Student: The target is a cyclophilin TM1367-like domain-containing protein from Chloroflexota: MKEIIFDFGDFIIDAELNESPTSQALYDQLPIDGVSQIWGDEIYFSTSISMENDEWAKETVELGDIAFWPPGSAICLFFGETPISAPGEIRPASPTNIMGKINGDLDKLKSVSGGAEVKVKKK

The starting design is a 64-residue minibinder: EEWKKEFYKRFTPPNISEFFEVIKKKNPGLSVSELREIFYSKAREFLEKSKDISAEAMFKFLSQ

Structure prediction before any mutation:
């Protein structure tokens, strides 16, 4: 099980990666620096990773999912509904490759502003 | 399927929120699921018909 952290400066969030090809590509490129963007209860930030949807891709995700969004080459953290979600679902802009799960307090993510730096590291 | 890949390469999540708001204004009372289906239909049509693939052109298209 590959463990990573998201370091927002003011706090860190632990996470675990699954066995997907996209998760492997991410892990092999760590550390990654990003600039947070906010979209409802989603934080995303661009990377240099180039992947298409893999077999772990989903049109809706679960609370606390970490995913990769191919159109923006972005790592996404989901902690609630996005602007296009129906009640009770969490829906990315388009299918995202599920990479793992946040293992920490999701409420801390609600305090992150657009433009906030984030560093992704192996734990 | 393929149209989504091309569409989302050109438009950011903030763009999509703004497009979605235009559709909500023109279709008061519809559910998010219904509005989303309208959005998908309009996005496909836009890509088929438009030579200018920009946020301004998409706004203009949605406003018709």
């Amino acid at each position: 099980m590959k463990e990573i952290i998201f370091d927002f400066g003011d706090f860190i969030i632990d996470a675990e990666l699954n066995e997907s090809p996209t998760s492997q590509a991410l892990y092999d490129q760590l550390p990654i620096d990003g600039v947070s963007q906010i979209w409802g209860d989603e934080i995303y930030f661009s990377t240099s990773i180039s992947m298409e949807n893999d077999e772990w891709a989903k049109e809706t995700v679960e609370l606390g999912d970490i995913a990769f969004w191919p159109p923006g080459s972005a790592i996404c953290l989901f902690f609630g509904e996005t602007p296009i979600s129906a009640p009770g679902e969490i829906r990315p802009a388009s299918p995202t490759n599920i990479m793992g799960k946040i293992n920490g307090d999701l409420d801390k993510l609600k305090s992150v502003s657009g433009g906030a730096e984030v560093k992704v590291k192996k734990k | 399927e393929e149209w989504k890949k091309e569409f989302y390469k050109r438009f950011t999540p903030p763009n999509i929120s703004e497009f979605f708001e235009v559709i909500k204004k023109k279709n008061p009372g519809l559910s998010v699921s219904e509005l989303r289906e309208i959005f998908y239909s309009k996005a496909r049509e836009f890509l088929e018909k438009s030579k200018d693939i920009s946020a301004e052109a998409m706004f203009k298209f949605l406003s018709q």

Where do they meet?

Tutor: The binder's first two helices face target Trp39, Tyr44 and Trp69, on strands, and nearby Pro71. Its second and third helices meet a target loop carrying Ile84, Ala86, Glu89 and Arg91. All structures and binding changes here are computed, with no confirmation by measurement.

Student: What comes of tryptophan in place of binder Lys9 and methionine in place of Pro13?

Tutor: The pair is computed to be unfavorable, so the start remains the incumbent, our best design so far. Lys9 only grazes target Pro71, but Pro13 nestles against target Trp39, Tyr44 and Trp69, its backbone hydrogen-bonded to Trp39. The variant has no reliable pose, leaving its contacts unknown.

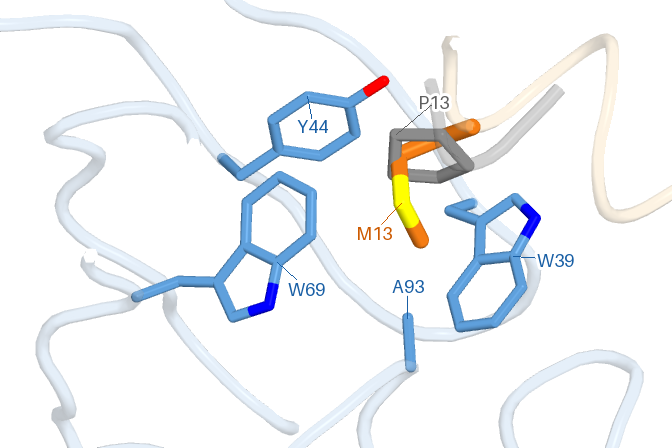
Methionine in place of Pro13 beside target Trp39, Tyr44 and Trp69, with the old side chain gray, the new orange and the target blue. Each close-up shows one of several predicted models, with close polar atoms joined by dashes; a bond that most other predictions lack is treated as absent in the text.

Student: And isoleucine in place of Phe20, with histidine in place of Val32?

Tutor: That is also computed to be unfavorable. Phe20 rests against target Ile84, and Val32 against target Ala86. These nonpolar contacts may suffer, though the new arrangement is uncertain.

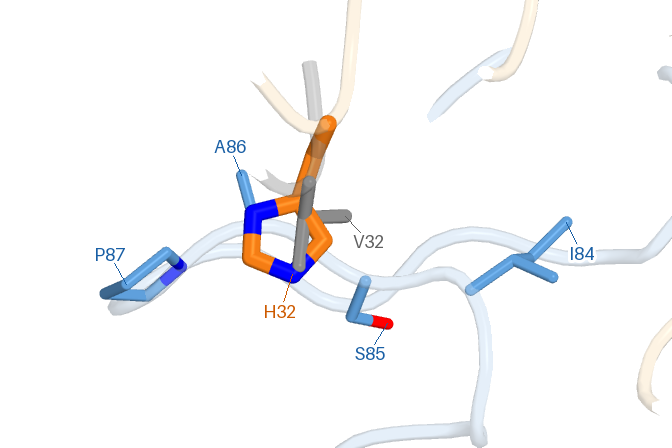
Histidine in place of Val32, near target Ile84 and Ala86.

Student: Asparagine in place of Pro13 and aspartate in place of Pro14?

Tutor: The computed effect is unfavorable. Both prolines lie in helix 2, with Pro14 brushing target Trp39 and Tyr44. Polar replacements may suit those rings poorly, but no dependable structure shows it.

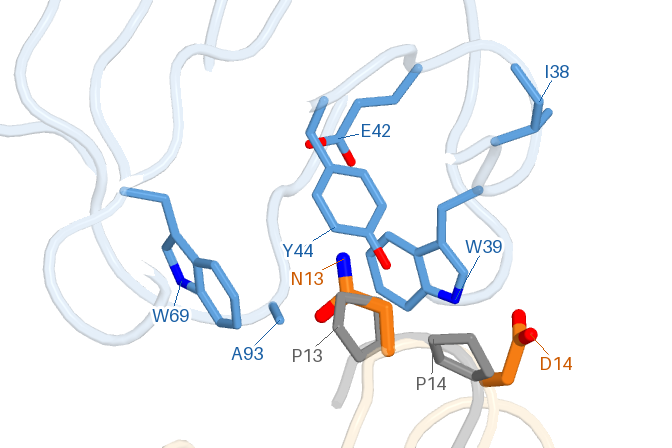
Asparagine and aspartate in place of Pro13 and Pro14, near target Trp39 and Tyr44.

Student: What about glutamate in place of Ser33 and leucine in place of Tyr40?

Tutor: This design is computed to be strongly favorable and becomes the incumbent. In helix 3, position 33 still just grazes target Ala86, and position 40 still lacks a lasting contact. Binder Pro14 settles against target Trp39 as binder Ile16 loses that packing, and binder Tyr8 loses its hydrogen bond and packing with target Ala93. These shifts don't explain the gain.

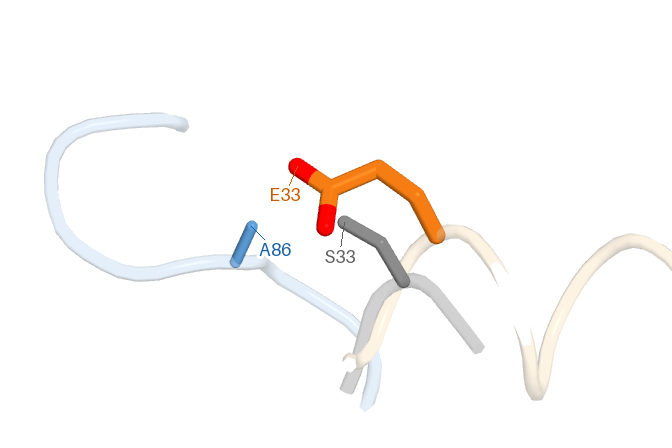
Glutamate in place of Ser33, near target Ala86.

Student: Leucine in place of Tyr8, with tyrosine in place of Pro13?

Tutor: Together they are computed to be strongly unfavorable. Tyr8, in helix 1, lies against target Pro71 and Ser94, and Pro13 against the aromatic cluster. Two packing sites change at once, and the variant cannot be placed reliably.

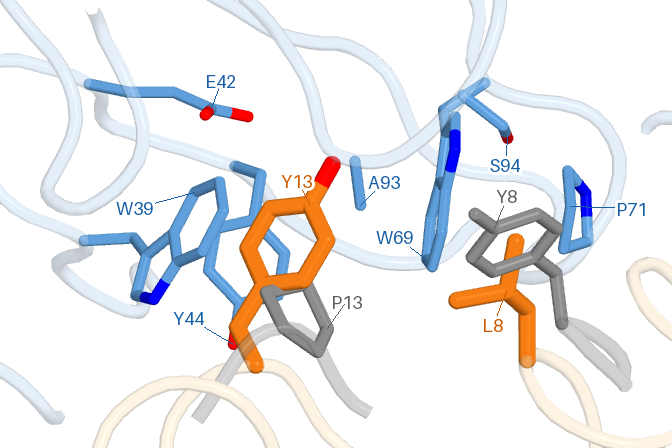
Leucine and tyrosine in place of Tyr8 and Pro13, near target Trp39, Trp69 and Pro71.

Student: Suppose we have lysine in place of both Leu30 and Phe59, and leucine in place of Phe39?

Tutor: That is computed to be favorable, and all three carry forward. None of these binder positions touches the target steadily, before or after. Reduced hydrophobic bulk might affect the binder's own fold, but the contacts offer no explanation.

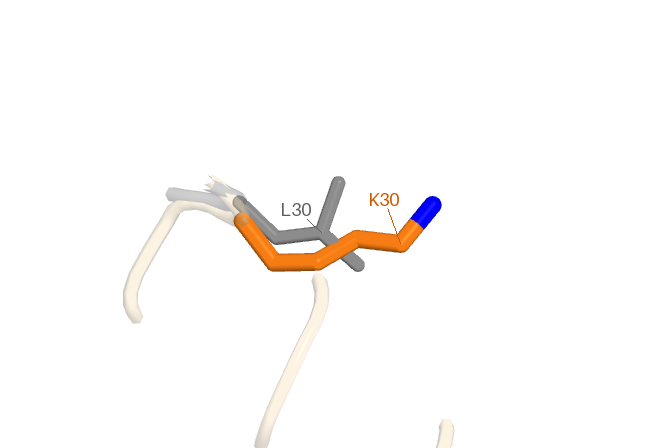
Lysine in place of Leu30, with no target residue close enough to draw.

Student: Tryptophan in place of Pro13 and phenylalanine in place of Arg36?

Tutor: The computed result is strongly unfavorable. Arg36, in helix 3, hydrogen-bonds to the target's Ile84 backbone, leans on its Ile84 and Arg91, and forms a salt bridge with its Glu89. The new pose is unclear, but phenylalanine's side chain can supply neither polar interaction.

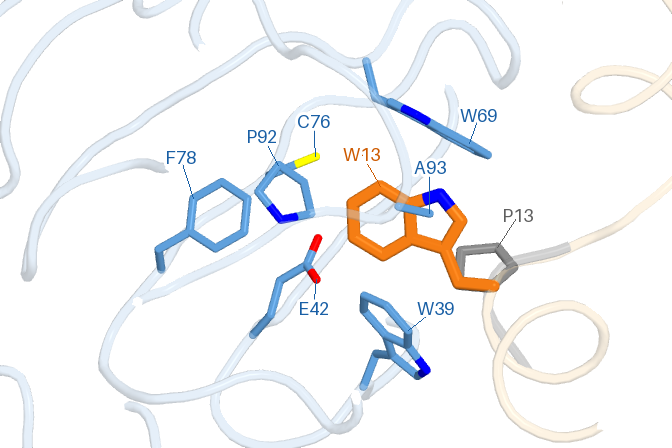
Tryptophan in place of Pro13, near target Trp39, Trp69 and Phe78.

Student: How about serine in place of both Tyr8 and Glu33, with tyrosine in place of Val32?

Tutor: This too is computed to be strongly unfavorable. No trustworthy pose emerges. Plausibly, Ser8 is too small to cover target Trp69, Pro71 and Ser94, or Tyr32 too large beside target Ala86.

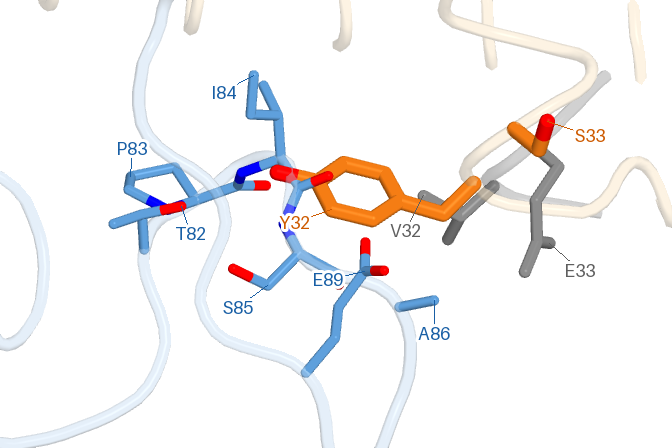
Tyrosine and serine in place of Val32 and Glu33, overlaid on the incumbent's pose near target Ser85 and Ala86.

Student: Leucine in place of Tyr8, isoleucine in place of Pro14 and asparagine in place of Val32?

Tutor: The combination is computed to be unfavorable. Leu8 keeps target Pro71 but loses Trp69 and Ser94, suggesting that a ring spans this patch better. Ile14 only skims target Trp39. Asn32 trades target Ala86 for packing and a backbone hydrogen bond at Ser85, and binder Lys5 loses a salt bridge to target Glu52.

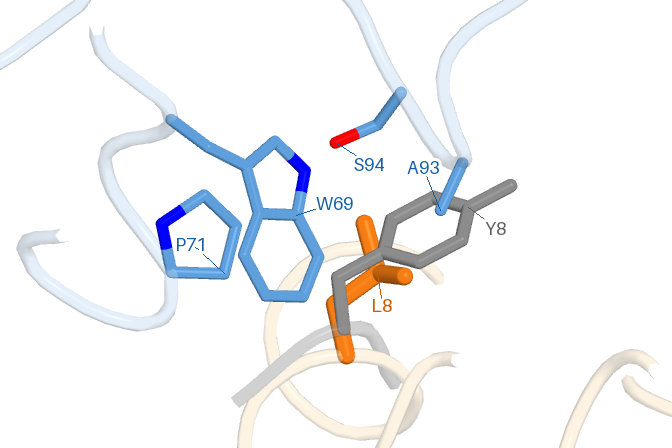
Leucine in place of Tyr8, near target Trp69, Pro71 and Ser94.

Student: And arginine in place of Lys9, with glycine in place of Ile16?

Tutor: They are computed to be strongly unfavorable. Lys9 lightly touches target Pro71, and Ile16 target Ile84 and Ala93, which explains little, and the new pose is unresolved. Flexible glycine might destabilize helix 2.

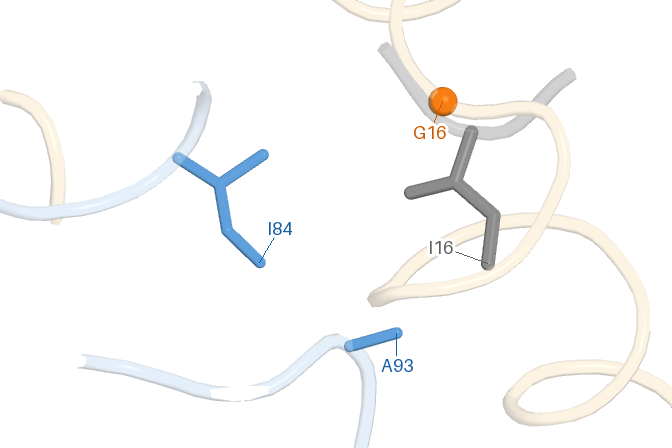
Glycine in place of Ile16, overlaid on the incumbent's pose near target Ile84 and Ala93.

Student: Tyrosine in place of Lys9, leucine in place of Phe20 and tryptophan in place of Val32?

Tutor: By computation, that design is strongly unfavorable. It removes the ring against target Ile84 and adds bulk near target Ala86 and Pro71. Without a credible pose, lost packing and crowding remain guesses.

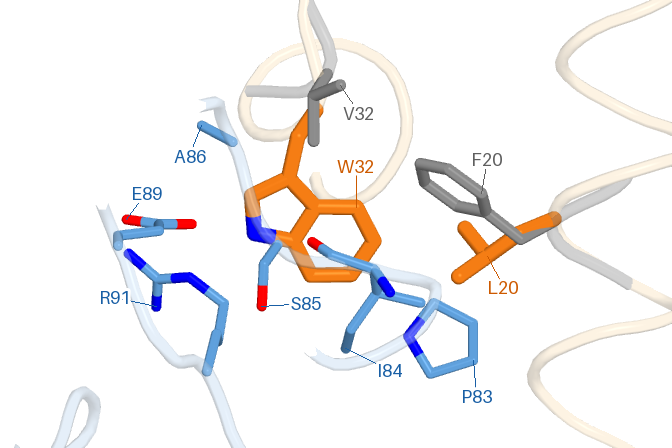
Leucine and tryptophan in place of Phe20 and Val32, overlaid on the incumbent's pose near target Ile84 and Ala86.

Student: What of leucine in place of Pro13 and histidine in place of Glu33?

Tutor: These are computed to be unfavorable. Yet Leu13 keeps proline's backbone hydrogen bond and aromatic partners, while His33 loses only a faint touch on target Ala86. The contacts leave the decline unexplained.

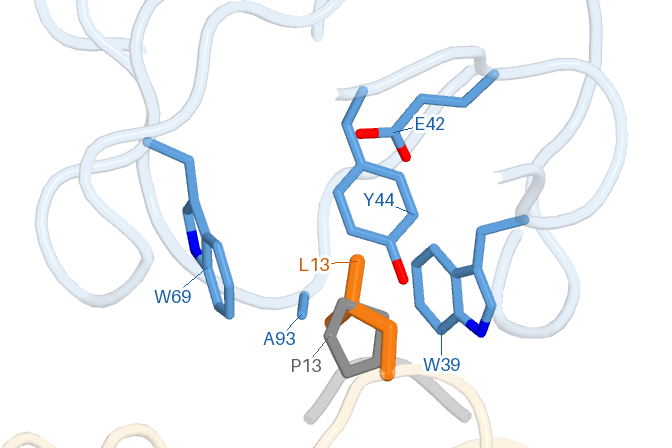
Leucine in place of Pro13, near target Trp39, Tyr44 and Trp69.

Student: Threonine in place of Tyr8, with phenylalanine in place of both Lys9 and Val32?

Tutor: The outcome is computed to be strongly unfavorable. Threonine lacks tyrosine's reach across target Trp69 and Pro71, and Phe32 may crowd target Ala86, though the variant's placement is uncertain.

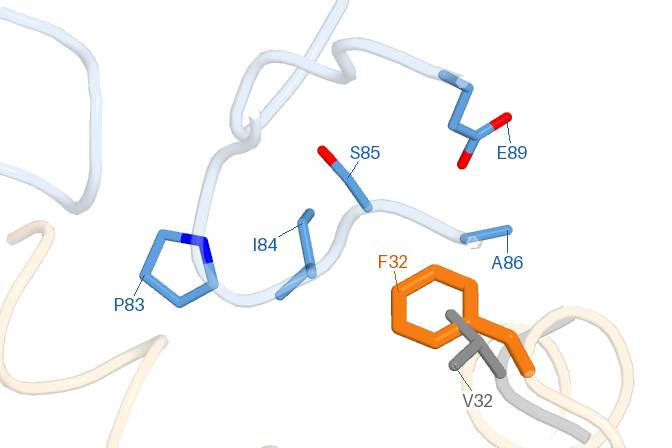
Phenylalanine in place of Val32, overlaid on the incumbent's pose near target Ile84 and Ala86.

Student: Lysine in place of Pro13 and glutamate in place of Val32?

Tutor: This pairing is computed to be strongly unfavorable. Charges arrive where nonpolar side chains meet the target's aromatic cluster and Ala86. There is no reliable pose, and neither replacement can be blamed alone.

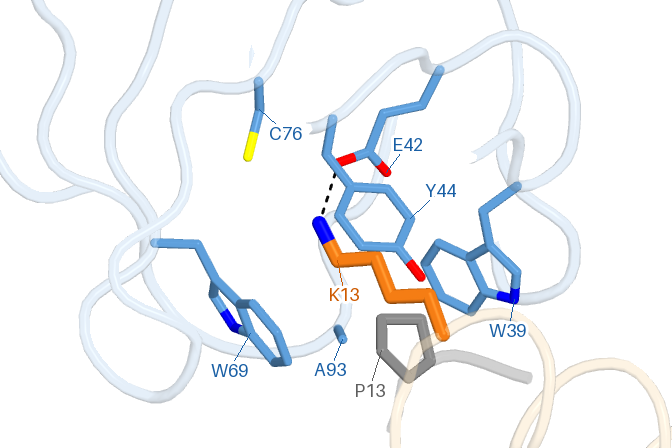
Lysine in place of Pro13, near target Trp39, Glu42 and Tyr44.

Student: Leucine in place of Pro14, phenylalanine in place of Glu33 and tyrosine in place of Arg36?

Tutor: The computed effect is again strongly unfavorable. Pro14 and Glu33 touch the target only lightly, so losing arginine's salt bridge to target Glu89 is a plausible cause, although the new contacts are unknown.

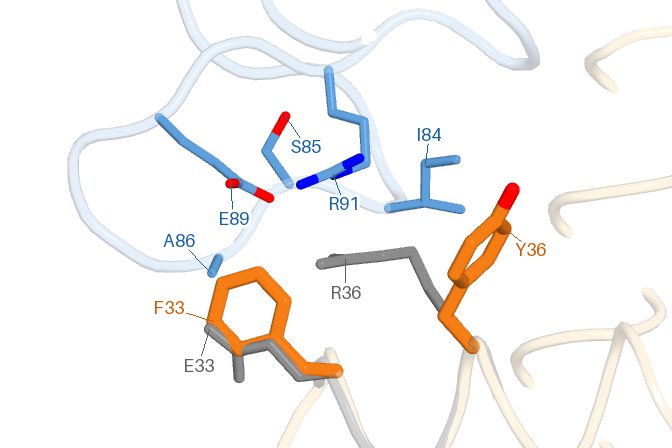
Phenylalanine and tyrosine in place of Glu33 and Arg36, overlaid on the incumbent's pose near target Glu89 and Arg91.

Student: How does methionine in place of Glu33 fare with phenylalanine in place of Arg36?

Tutor: The design is computed to be strongly unfavorable. Phe36 still meets target Ile84, but the hydrogen bond, the salt bridge and the packing against target Arg91 disappear. Met33 merely brushes that arginine, and binder Tyr8 loses target Trp69. The loop seems to need more than a nonpolar partner.

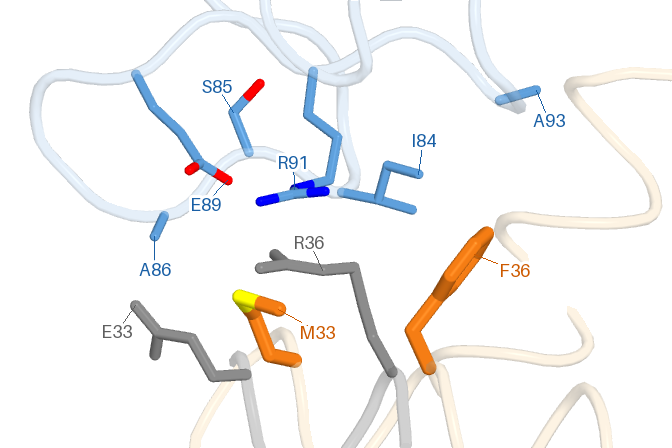
Methionine and phenylalanine in place of Glu33 and Arg36, near target Ile84, Glu89 and Arg91.

Student: Phenylalanine in place of Tyr8 and lysine in place of Pro13?

Tutor: That is computed to be about neutral, so the incumbent stays. Phe8 keeps tyrosine's partners, suggesting the hydroxyl is dispensable. Lys13 keeps proline's contacts and adds a salt bridge to target Glu42. Both also reach target Ala93, and binder Ile16 regains target Trp39, yet the extra contacts bring no clear gain.

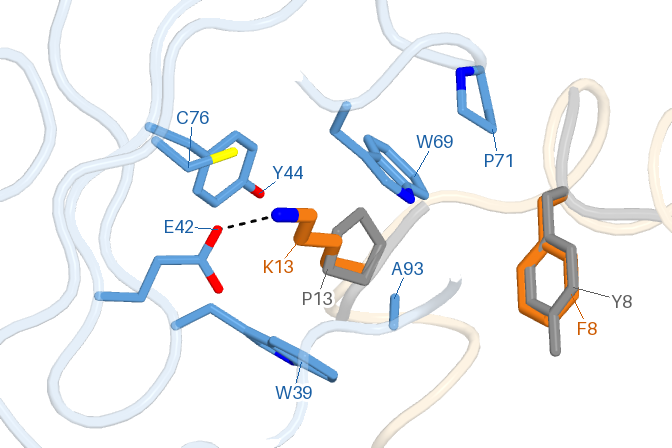
Phenylalanine and lysine in place of Tyr8 and Pro13, near target Glu42, Trp69 and Pro71.

Student: And arginine in place of Glu33, with valine in place of Leu35?

Tutor: The pair is computed to be favorable and joins the incumbent. Position 33 moves from grazing target Ala86 to lying near the like-charged target Arg91, position 35 still has no stable contact, and binder Lys5 loses its salt bridge to target Glu52. None of this accounts for the improvement.

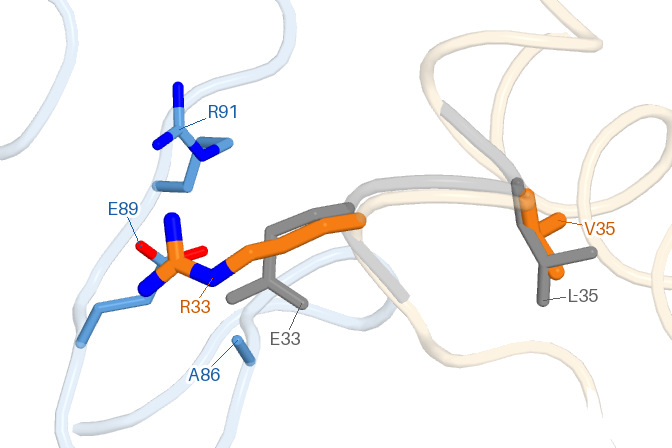
Arginine and valine in place of Glu33 and Leu35, with target Ala86, Glu89 and Arg91.

Student: Which design is best overall?

Tutor: This incumbent, carrying Lys30, Arg33, Val35, Leu39, Leu40 and Lys59, is computed to be strongly favorable relative to the start: EEWKKEFYKRFTPPNISEFFEVIKKKNPGKSVREVREILLSKAREFLEKSKDISAEAMKKFLSQ

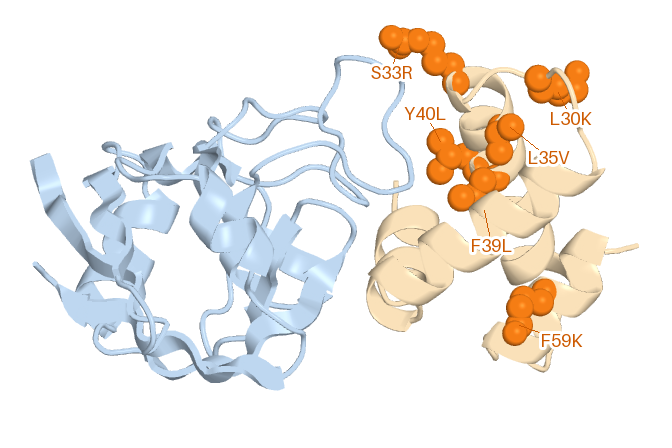
The final complex, with the target pale blue, the binder pale orange and side chains differing from the start as orange spheres.

Student: So what does this target want from a binder?

Tutor: The predictions favor an aromatic ring at binder position 8, against target Trp69 and Pro71, and proline at 13 against the aromatic cluster, though lysine is tolerated alongside Phe8. Binder Pro14 and a hydrogen bond from Ser17 also engage target Trp39. Along the target's loop, they favor binder Phe20 against Ile84, compact Val32 against Ala86, and Arg36 bonding to Glu89 and the Ile84 backbone.

The gains come from grouped replacements at or beyond the interface's edge, so none earns individual credit. The predictions disfavor combinations that remove the ring at 8 or 20, put glycine at 16, make 32 bulky or polar, or exchange Arg36 for an aromatic residue.